Biochemist: The target is a DUF5340 domain-containing protein from Cyanophyceae: MSAQQNSSLPVPLPSTIHYEVPLRILEQKTMKAIPIRGSQQQLVHELMVTLRKAVAQQKRLEETFEQAGLPIEHHWSVETIAGEKPSPPQ

The starting antibody Fv, numbered sequentially along each chain, is: VH: QVQLQQSGPEDVKPGASVKISCKASGYSVSSSDYEWNWVKQSPGKGLEWLAHIKYDGSAYYNPSLKSRATLTVDKSSSTVYLELRSLTSEDSSVYYCARSDQYSEILALDYWGQGTTVTVSS VL: DIVMTQTPSSLPVSLGDQASISCRSSQSVTDSDGDNYLEWYLQKPGQSPKLLIYKASNRFSGVPDRFSGSGSGTDFTLKISRVEAEDLGIYYCFQNYYLPKTFGAGTKLELK

In silico complex, binder last:
């Protein structure tokens, strides 16, 4: 089956900012508000590790699309809104 | 190639402050992915990690600094600063800056400055 | 704070010897995916430290294959299969999992 029907459409992806904003909140606010020796500190730390890995994985993913010549487009929401890439009428 | 150039040696008196610079140069020096770390080495002792700052200005400080340190980033000059206040003779050390890429597979201190000697003497 | 205990503190060798340096952390520095946040640095006299090994077992670019790292959890080892003169200096392990990040006290690799 040929896939030539979609050759010029950019691949929709979230922005890495979607992972970085919660990471910054954890680092800048949450870690400062919790007890130094509390069990919550380790849970917050593990969550920060997970978010850093997600950013790293998305950067690698975007690299593979670039190497394959597939354009990408960063979407900020699941729903189509004015100011995003134009789409045909429903 | 990435190079980290630190400011020159400092001779200061107890109670004073010092501000050490670390200028990054070379390809990719302005990437926002980097963490900038400061490491202390006292005479006859090993290495102590002091603090890091990300390019967005967020920082973490080793509690051993007792709130006497401030890290800042000047994005326009690709320079990171470490300010140490209320110095004592125990602060006499070599201070290194070092870089890591927080989103890379390596995630380690891959480039180091040449070190800045701080001498605190009465 | 995570305490990193290096042994031995001094390791006298002859050139061509195999060398082995141990690093033990007071808590696990391995994440739920099995990544080890343990690094090895070499500081030669009069120089800044240089990265040798990251994530316990990966050689940094330009590091000879006579260096190998191993371990997980709390127990880590650096091995040098055939010591050369350029390998002399102080070796530090470093954990980068918990804040504050912490170094071991160092192991001096020196000629007998």
């Amino acid at each position: 089956m040929s896939a030539q029907q979609n050759s010029s459409l950019p691949v929709p992806l979230p922005s890495t900012i979607h992972y970085e904003v919660p990471l910054r909140i954890l680092e800048q606010k949450t870690m400062k508000a919790i007890p130094i020796r509390g069990s919550q500190q380790q849970l917050v730390h593990e969550l920060m590790v997970t978010l850093r890995k997600a950013v790293a994985q998305q950067k690698r993913l975007e690299e593979t699309f670039e190497q394959a010549g597939l354009p990408i487009e960063h979407h900020w929401s699941v729903e189509t809104i004015a100011g995003e890439k134009p789409s045909p009428p429903q | 190639q990435v190079q980290l150039q630190q400011s020159g040696p400092e001779d200061v008196k107890p109670g004073a402050s010092v501000k050490i610079s670390c200028k990054a140069s070379g390809y990719s020096v302005s990437s926002s992915d980097y963490e900038w770390n400061w490491v202390k080495q006292s005479p006859g002792k090993g290495l102590e990690w002091l603090a890091h700052i990300k390019y967005d200005g967020s920082a973490y400080y080793n509690p051993s600094l007792k709130s006497r340190a401030t890290l800042t980033v000047d994005k326009s000059s690709s320079t990171v600063y470490l300010e140490l206040r209320s110095l004592t003779s125990e602060d006499s050390s070599v201070y290194y800056c070092a870089r890591s890429d927080q989103y890379s597979e390596i995630l380690a201190l891959d480039y180091w400055g040449q070190g800045t000697t701080v001498t605190v003497s009465s | 704070d995570i305490v990193m205990t290096q042994t031995p503190s001094s390791l006298p060798v002859s050139l061509g010897d195999q060398a082995s340096i141990s690093c033990r952390s007071s808590q696990s520095v391995t994440d739920s995916d099995g990544d080890n946040y343990l690094e090895w640095y070499l500081q030669k006299p009069g120089q800044s430290p240089k990265l040798l090994i990251y994530k316990a077992s990966n050689r940094f670019s330009g590091v000879p294959d006579r260096f190998s790292g191993s371990g997980s959890g709390t127990d880590f080892t650096l091995k040098i299969s055939r010591v050369e003169a350029e390998d002399l200096g102080i070796y530090y392990c470093f954990q980068n999992y918990y804040l504050p990040k912490t170094f071991g006290a160092g192991t001096k690799l020196e000629l007998k």

Structural biologist: Every structure and outcome we discuss is a model's prediction, plausible but unconfirmed by measurement.

Biochemist: With H: and L: marking the heavy and light chains, and target residues unprefixed, what does H:S58N do?

Structural biologist: It is predicted to be helpful, and this candidate becomes the working design. Serine and asparagine at this CDR-H2 position both rest against Q28, so the local contacts don't explain the gain. Elsewhere, H:D33 now packs against its salt-bridge partner, K59.

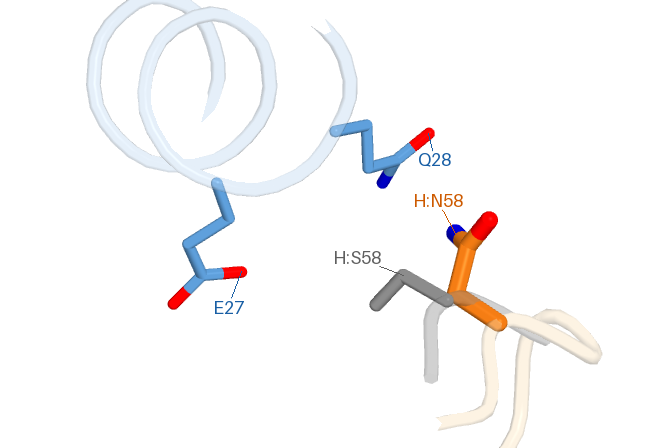
H:S58N beside E27 and Q28, with the old side chain gray, the new one orange and target residues blue. Each close-up shows one of several predicted models, with close polar atoms joined by dashes; the text counts only contacts that most of the models share.

Biochemist: What about H:K54Y, in the same loop?

Structural biologist: Predicted binding is improved, and the change is kept. Lysine forms a salt bridge with E27 but sits near the positive R52. Tyrosine hydrogen-bonds to both and lies against R24, so a neutral, polar ring probably suits this patch of mixed charge better. H:E35 also gains a salt bridge with R52, and H:H52 a hydrogen bond to E27, though a few other contacts go.

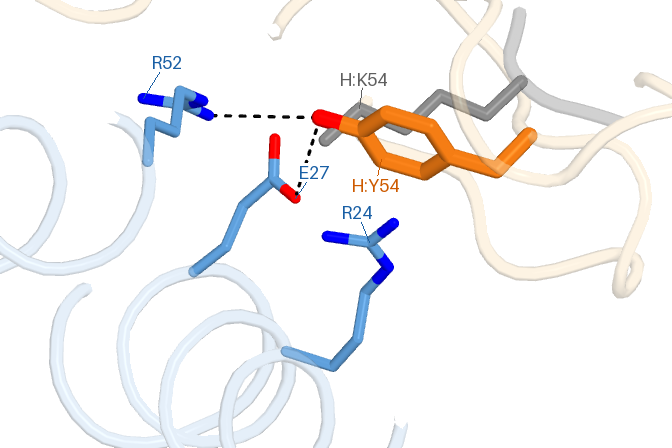
H:K54Y with target residues R24, E27 and R52.

Biochemist: How does H:A108G + L:Y97F + L:L99Q fare?

Structural biologist: The combination is predicted to be helpful, and all three join the working design. In CDR-L3, L:Q99 keeps leucine's contact with E27 and backbone hydrogen bond to H45, while adding a hydrogen bond to E27 and packing against M31. L:F97 gives up tyrosine's hydrogen bonds to Q42 and E46 but lies against H45, E46 and V49. Position H:108, in CDR-H3, has no lasting target contact either way. No single change can take the credit.

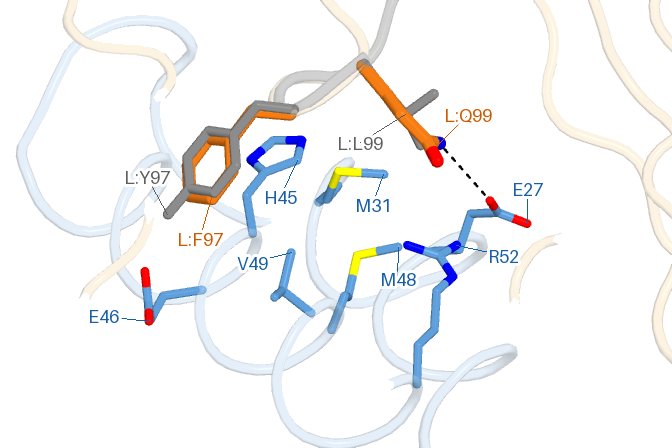
L:L99Q and L:Y97F with E27, M31, H45, E46 and V49 among the target residues.

Biochemist: And the reversal, H:N58S?

Structural biologist: Predicted binding is essentially unchanged, so H:N58 stays. Asparagine now leans on R24, whereas serine only grazes R24 and Q28. Asparagine's earlier advantage may depend on its surroundings.

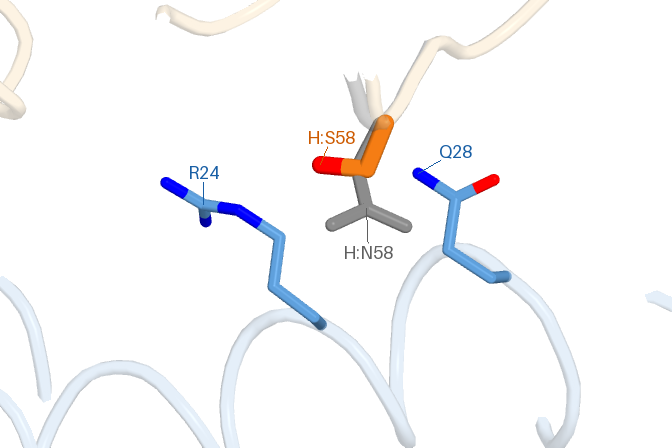
H:N58S near target residues R24 and Q28.

Biochemist: What happens with H:L107P in CDR-H3?

Structural biologist: It is predicted to be harmless, but isn't adopted. Neither residue steadily touches the target, and the loop apparently tolerates proline's rigid backbone, although H:Y103 trades its hydrogen bond to E20 for contact with L23.

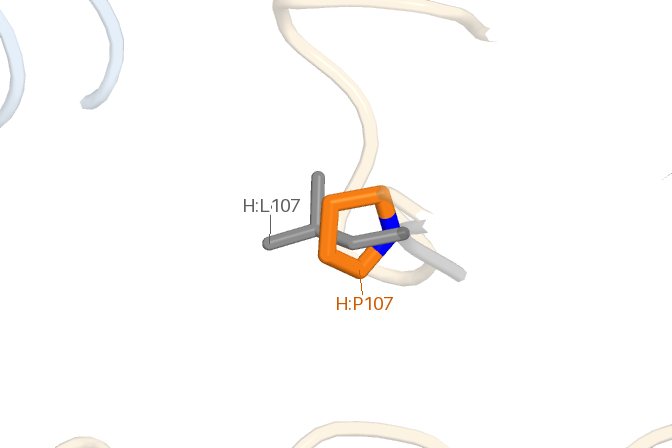
H:L107P, with no target residue near enough to draw.

Biochemist: What does L:F97W do?

Structural biologist: Predicted binding is sharply reduced, and phenylalanine stays. Tryptophan still covers H45, E46 and V49 and adds a backbone hydrogen bond to H45. However, H:Y60 loses M31 and L:D31 loses V49, suggesting that the larger ring disturbs the fit elsewhere.

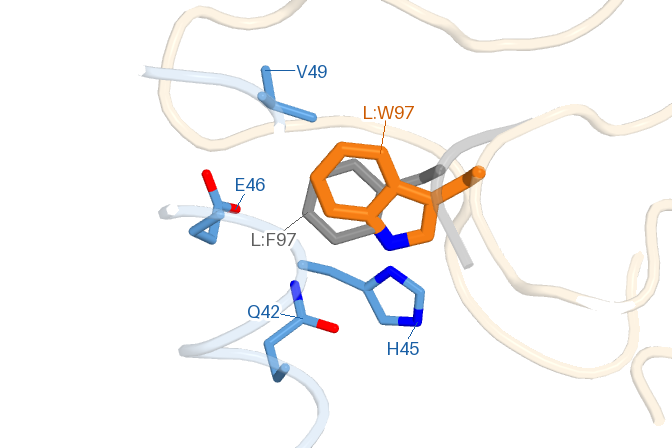
L:F97W with Q42, H45, E46 and V49 of the target.

Biochemist: And next door, L:Y98N?

Structural biologist: That is predicted to be very harmful. Tyrosine spans Q42 and H45, while the smaller asparagine reaches only H45, and neighbouring L:F97 loses its own H45 contact. A broad ring seems to matter here.

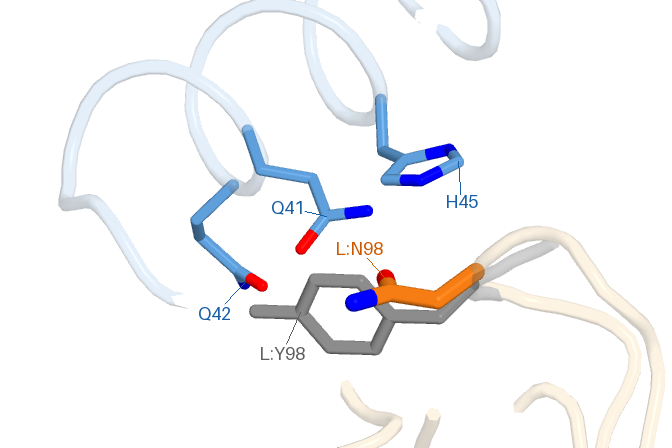
L:Y98N beside target residues Q41, Q42 and H45.

Biochemist: How about L:D35Y in CDR-L1?

Structural biologist: Predicted binding is greatly reduced. Aspartate joins L:D31 and L:D33 in salt bridges to K53, and tyrosine removes that charge. This is a plausible cause, but the candidate cannot be placed reliably on the target, so its contacts are unknown.

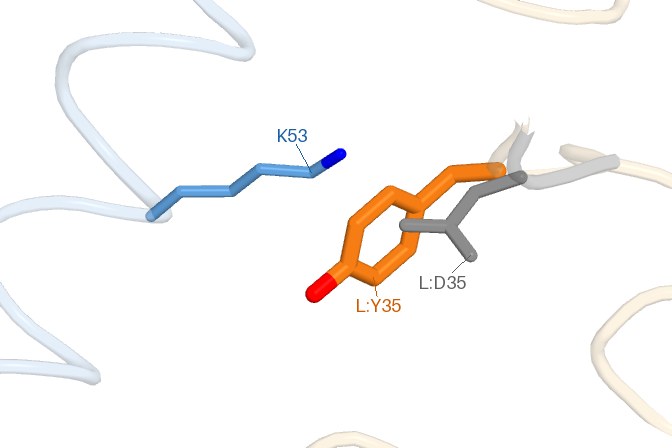
L:D35Y near K53, with the variant overlaid on the earlier design's pose.

Biochemist: What comes of H:H52Y + L:Y37I + L:Q99M?

Structural biologist: Together they are predicted to be strongly harmful. H:H52 and L:Q99 both hydrogen-bond to E27, while their replacements only brush the target. Isoleucine at L:37 also loses tyrosine's contact with V49. Depriving E27 of polar partners may contribute, but the effects can't be separated.

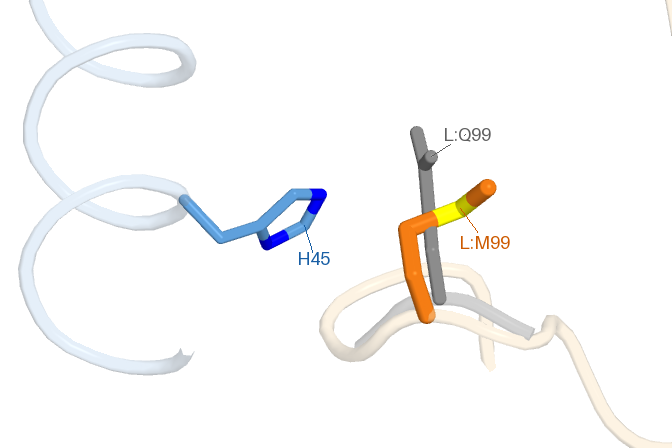
L:Q99M near H45, with the old binder overlaid on the new pose.

Biochemist: What about H:Y103V?

Structural biologist: Predicted binding is much reduced. This CDR-H3 tyrosine hydrogen-bonds to E20 and lies across R52, V55 and K59. Valine has neither the reach nor the hydroxyl, which probably explains the drop, though its binding arrangement is uncertain.

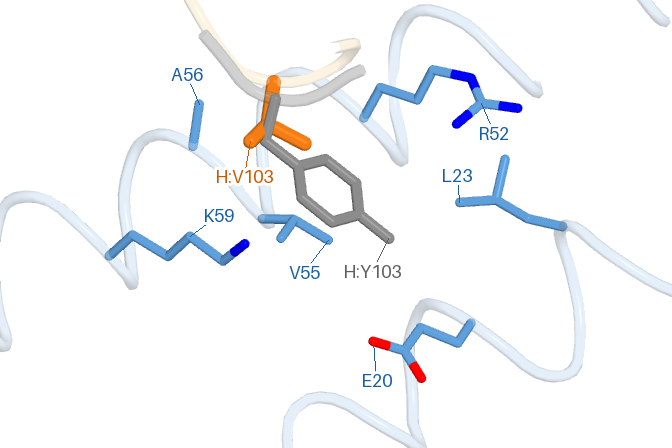
H:Y103V with target residues E20, L23, R52, V55, A56 and K59.

Biochemist: And H:D33N + H:Y103V + L:D31R?

Structural biologist: This candidate is predicted to be very harmful too, with no trustworthy placement. Besides losing that tyrosine, it neutralizes the aspartate paired with K59 and reverses a charge paired with K53. Since H:Y103V alone does great damage, the cost of the other changes is unclear.

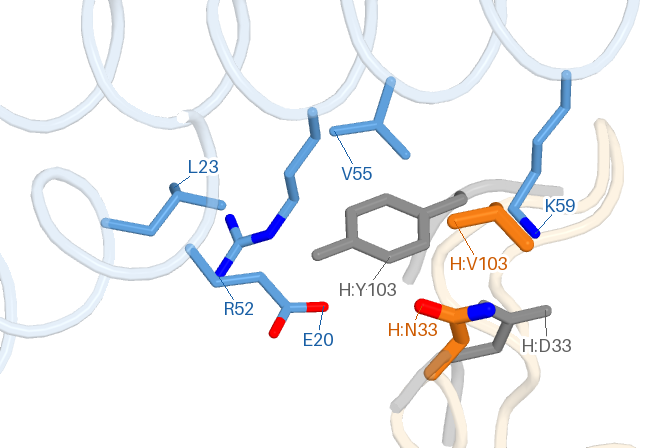
H:Y103V and H:D33N overlaid on the earlier design's pose, with E20, L23, R52, V55 and K59.

Biochemist: How does L:Y98F compare with the working design?

Structural biologist: Predicted binding is about unchanged, and tyrosine is retained. Phenylalanine covers Q42 and H45 just as tyrosine does, which suggests that the ring does the work and the hydroxyl is dispensable.

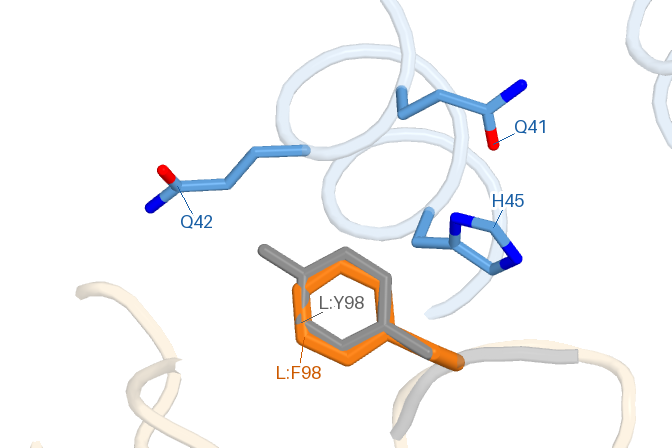
L:Y98F alongside Q41, Q42 and H45 of the target.

Biochemist: What of L:Y37E + L:F97Y + L:Y98F?

Structural biologist: That set is predicted to be severely harmful. Glutamate at L:37 loses the V49 contact. L:Y97 hydrogen-bonds to H45 and E46 but packs only against V49, while L:F98 keeps its contacts. Because L:Y98F is tolerated alone and L:Y97 appears in earlier working designs, I suspect the swap of a ring for a charge near hydrophobic V49, though no candidate isolates it.

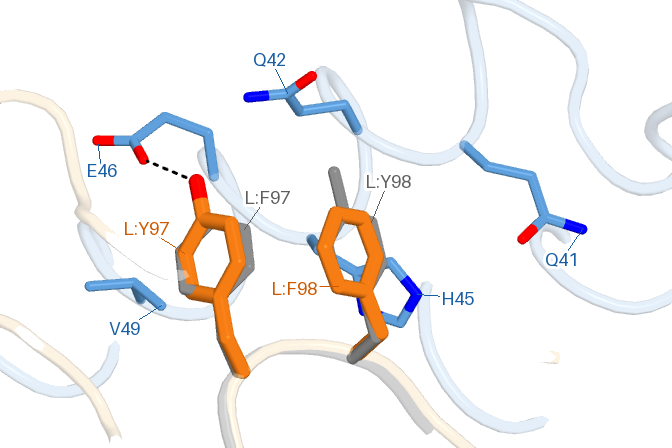
L:F97Y and L:Y98F with Q41, Q42, H45, E46 and V49.

Biochemist: What does L:Q99E do?

Structural biologist: It leaves predicted binding greatly reduced. Glutamate has nearly glutamine's shape, but replaces a hydrogen-bond donor with a negative charge beside E27. The hydrogen bonds to E27 and H45 and the M31 contact disappear, and H:Y54 loses its E27 bond too. Repulsion is the likely cause.

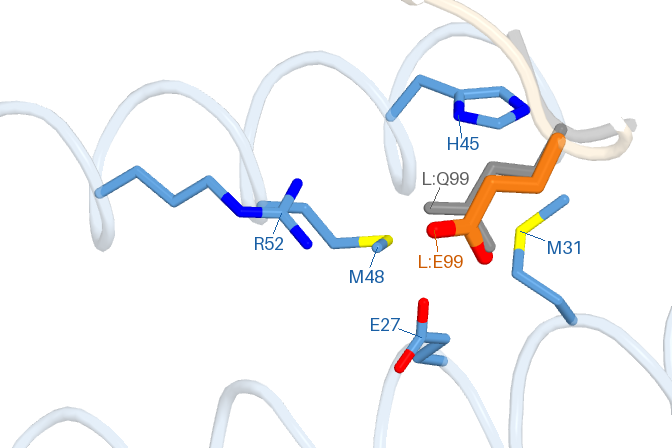
L:Q99E with target residues E27, M31, H45, M48 and R52.

Biochemist: And L:Y98L?

Structural biologist: Leucine is predicted to be very harmful. Like asparagine, it touches H45 but misses Q42, and H:Y60 again loses M31. Given that phenylalanine is tolerated, this position appears to need a flat aromatic surface, beyond mere hydrophobicity.

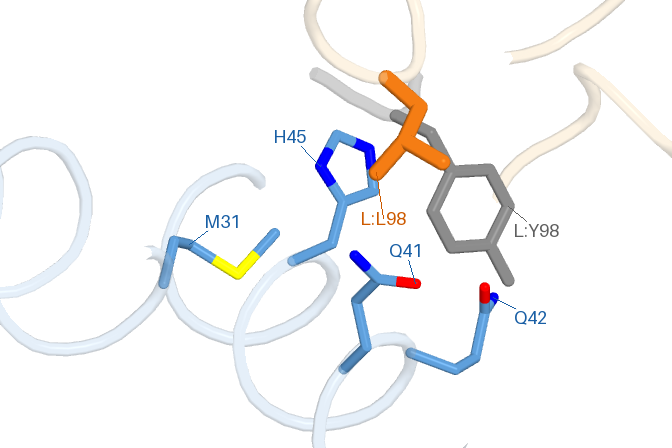
L:Y98L near M31, Q41, Q42 and H45 of the target.

Biochemist: How does L:D31K + L:D35F + L:F97W turn out?

Structural biologist: Predicted binding is steeply reduced, and the placement is too uncertain to describe new contacts. Both aspartates pair with K53 in the working design, and an incoming lysine could repel it. But L:F97W is already damaging alone, so the blame can't be divided.

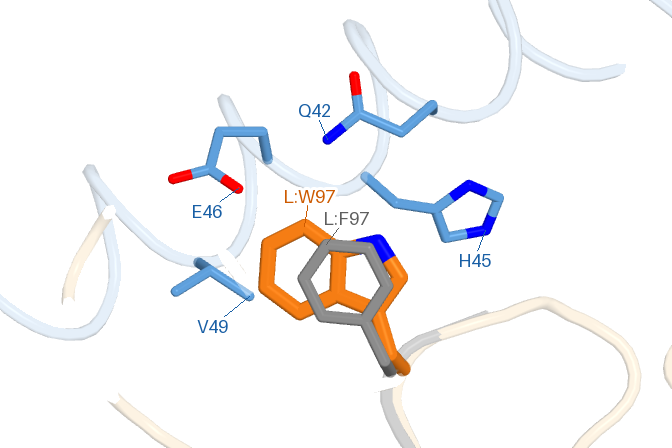
L:F97W overlaid on the earlier design's pose, with Q42, H45, E46 and V49.

Biochemist: Which design comes out best overall?

Structural biologist: The one carrying H:K54Y + H:S58N + H:A108G + L:Y97F + L:L99Q. Its predicted binding is much improved over the start, with moderate confidence in the modelled interface. Its sequence is: VH: QVQLQQSGPEDVKPGASVKISCKASGYSVSSSDYEWNWVKQSPGKGLEWLAHIYYDGNAYYNPSLKSRATLTVDKSSSTVYLELRSLTSEDSSVYYCARSDQYSEILGLDYWGQGTTVTVSS VL: DIVMTQTPSSLPVSLGDQASISCRSSQSVTDSDGDNYLEWYLQKPGQSPKLLIYKASNRFSGVPDRFSGSGSGTDFTLKISRVEAEDLGIYYCFQNFYQPKTFGAGTKLELK

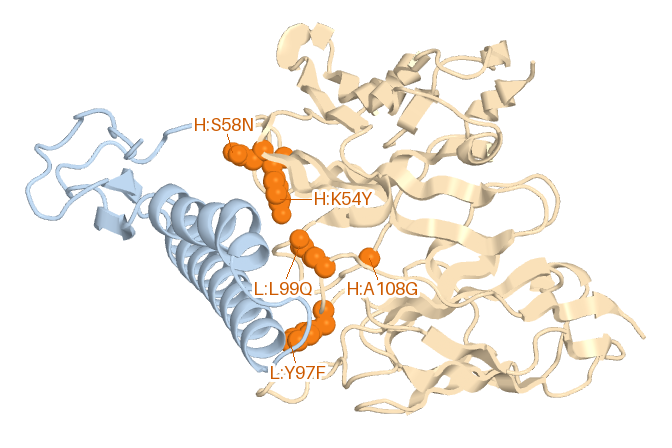
The whole final complex, with the target pale blue, the binder pale orange and side chains that differ from the start as orange spheres.

Biochemist: So what does this target want from a binder?

Structural biologist: The predictions favor aromatic rings against its helices: tyrosine at H:103 across R52, V55 and K59, phenylalanine at L:97 over H45, E46 and V49, and either ring at L:98 against Q42 and H45. Around E27 they favor neutral hydrogen-bonding partners, namely tyrosine at H:54 and glutamine at L:99. The lysines K53 and K59 are met by aspartates, with the clearest evidence for L:D35. H:H52 and L:Y37 look worth keeping, though that rests on combined changes, while H:58 and H:107 allow some variation.

The predictions argue against a negative charge at L:99, lysine at H:54 beside R52, tryptophan at L:97, and non-aromatic replacements at L:98 or H:103.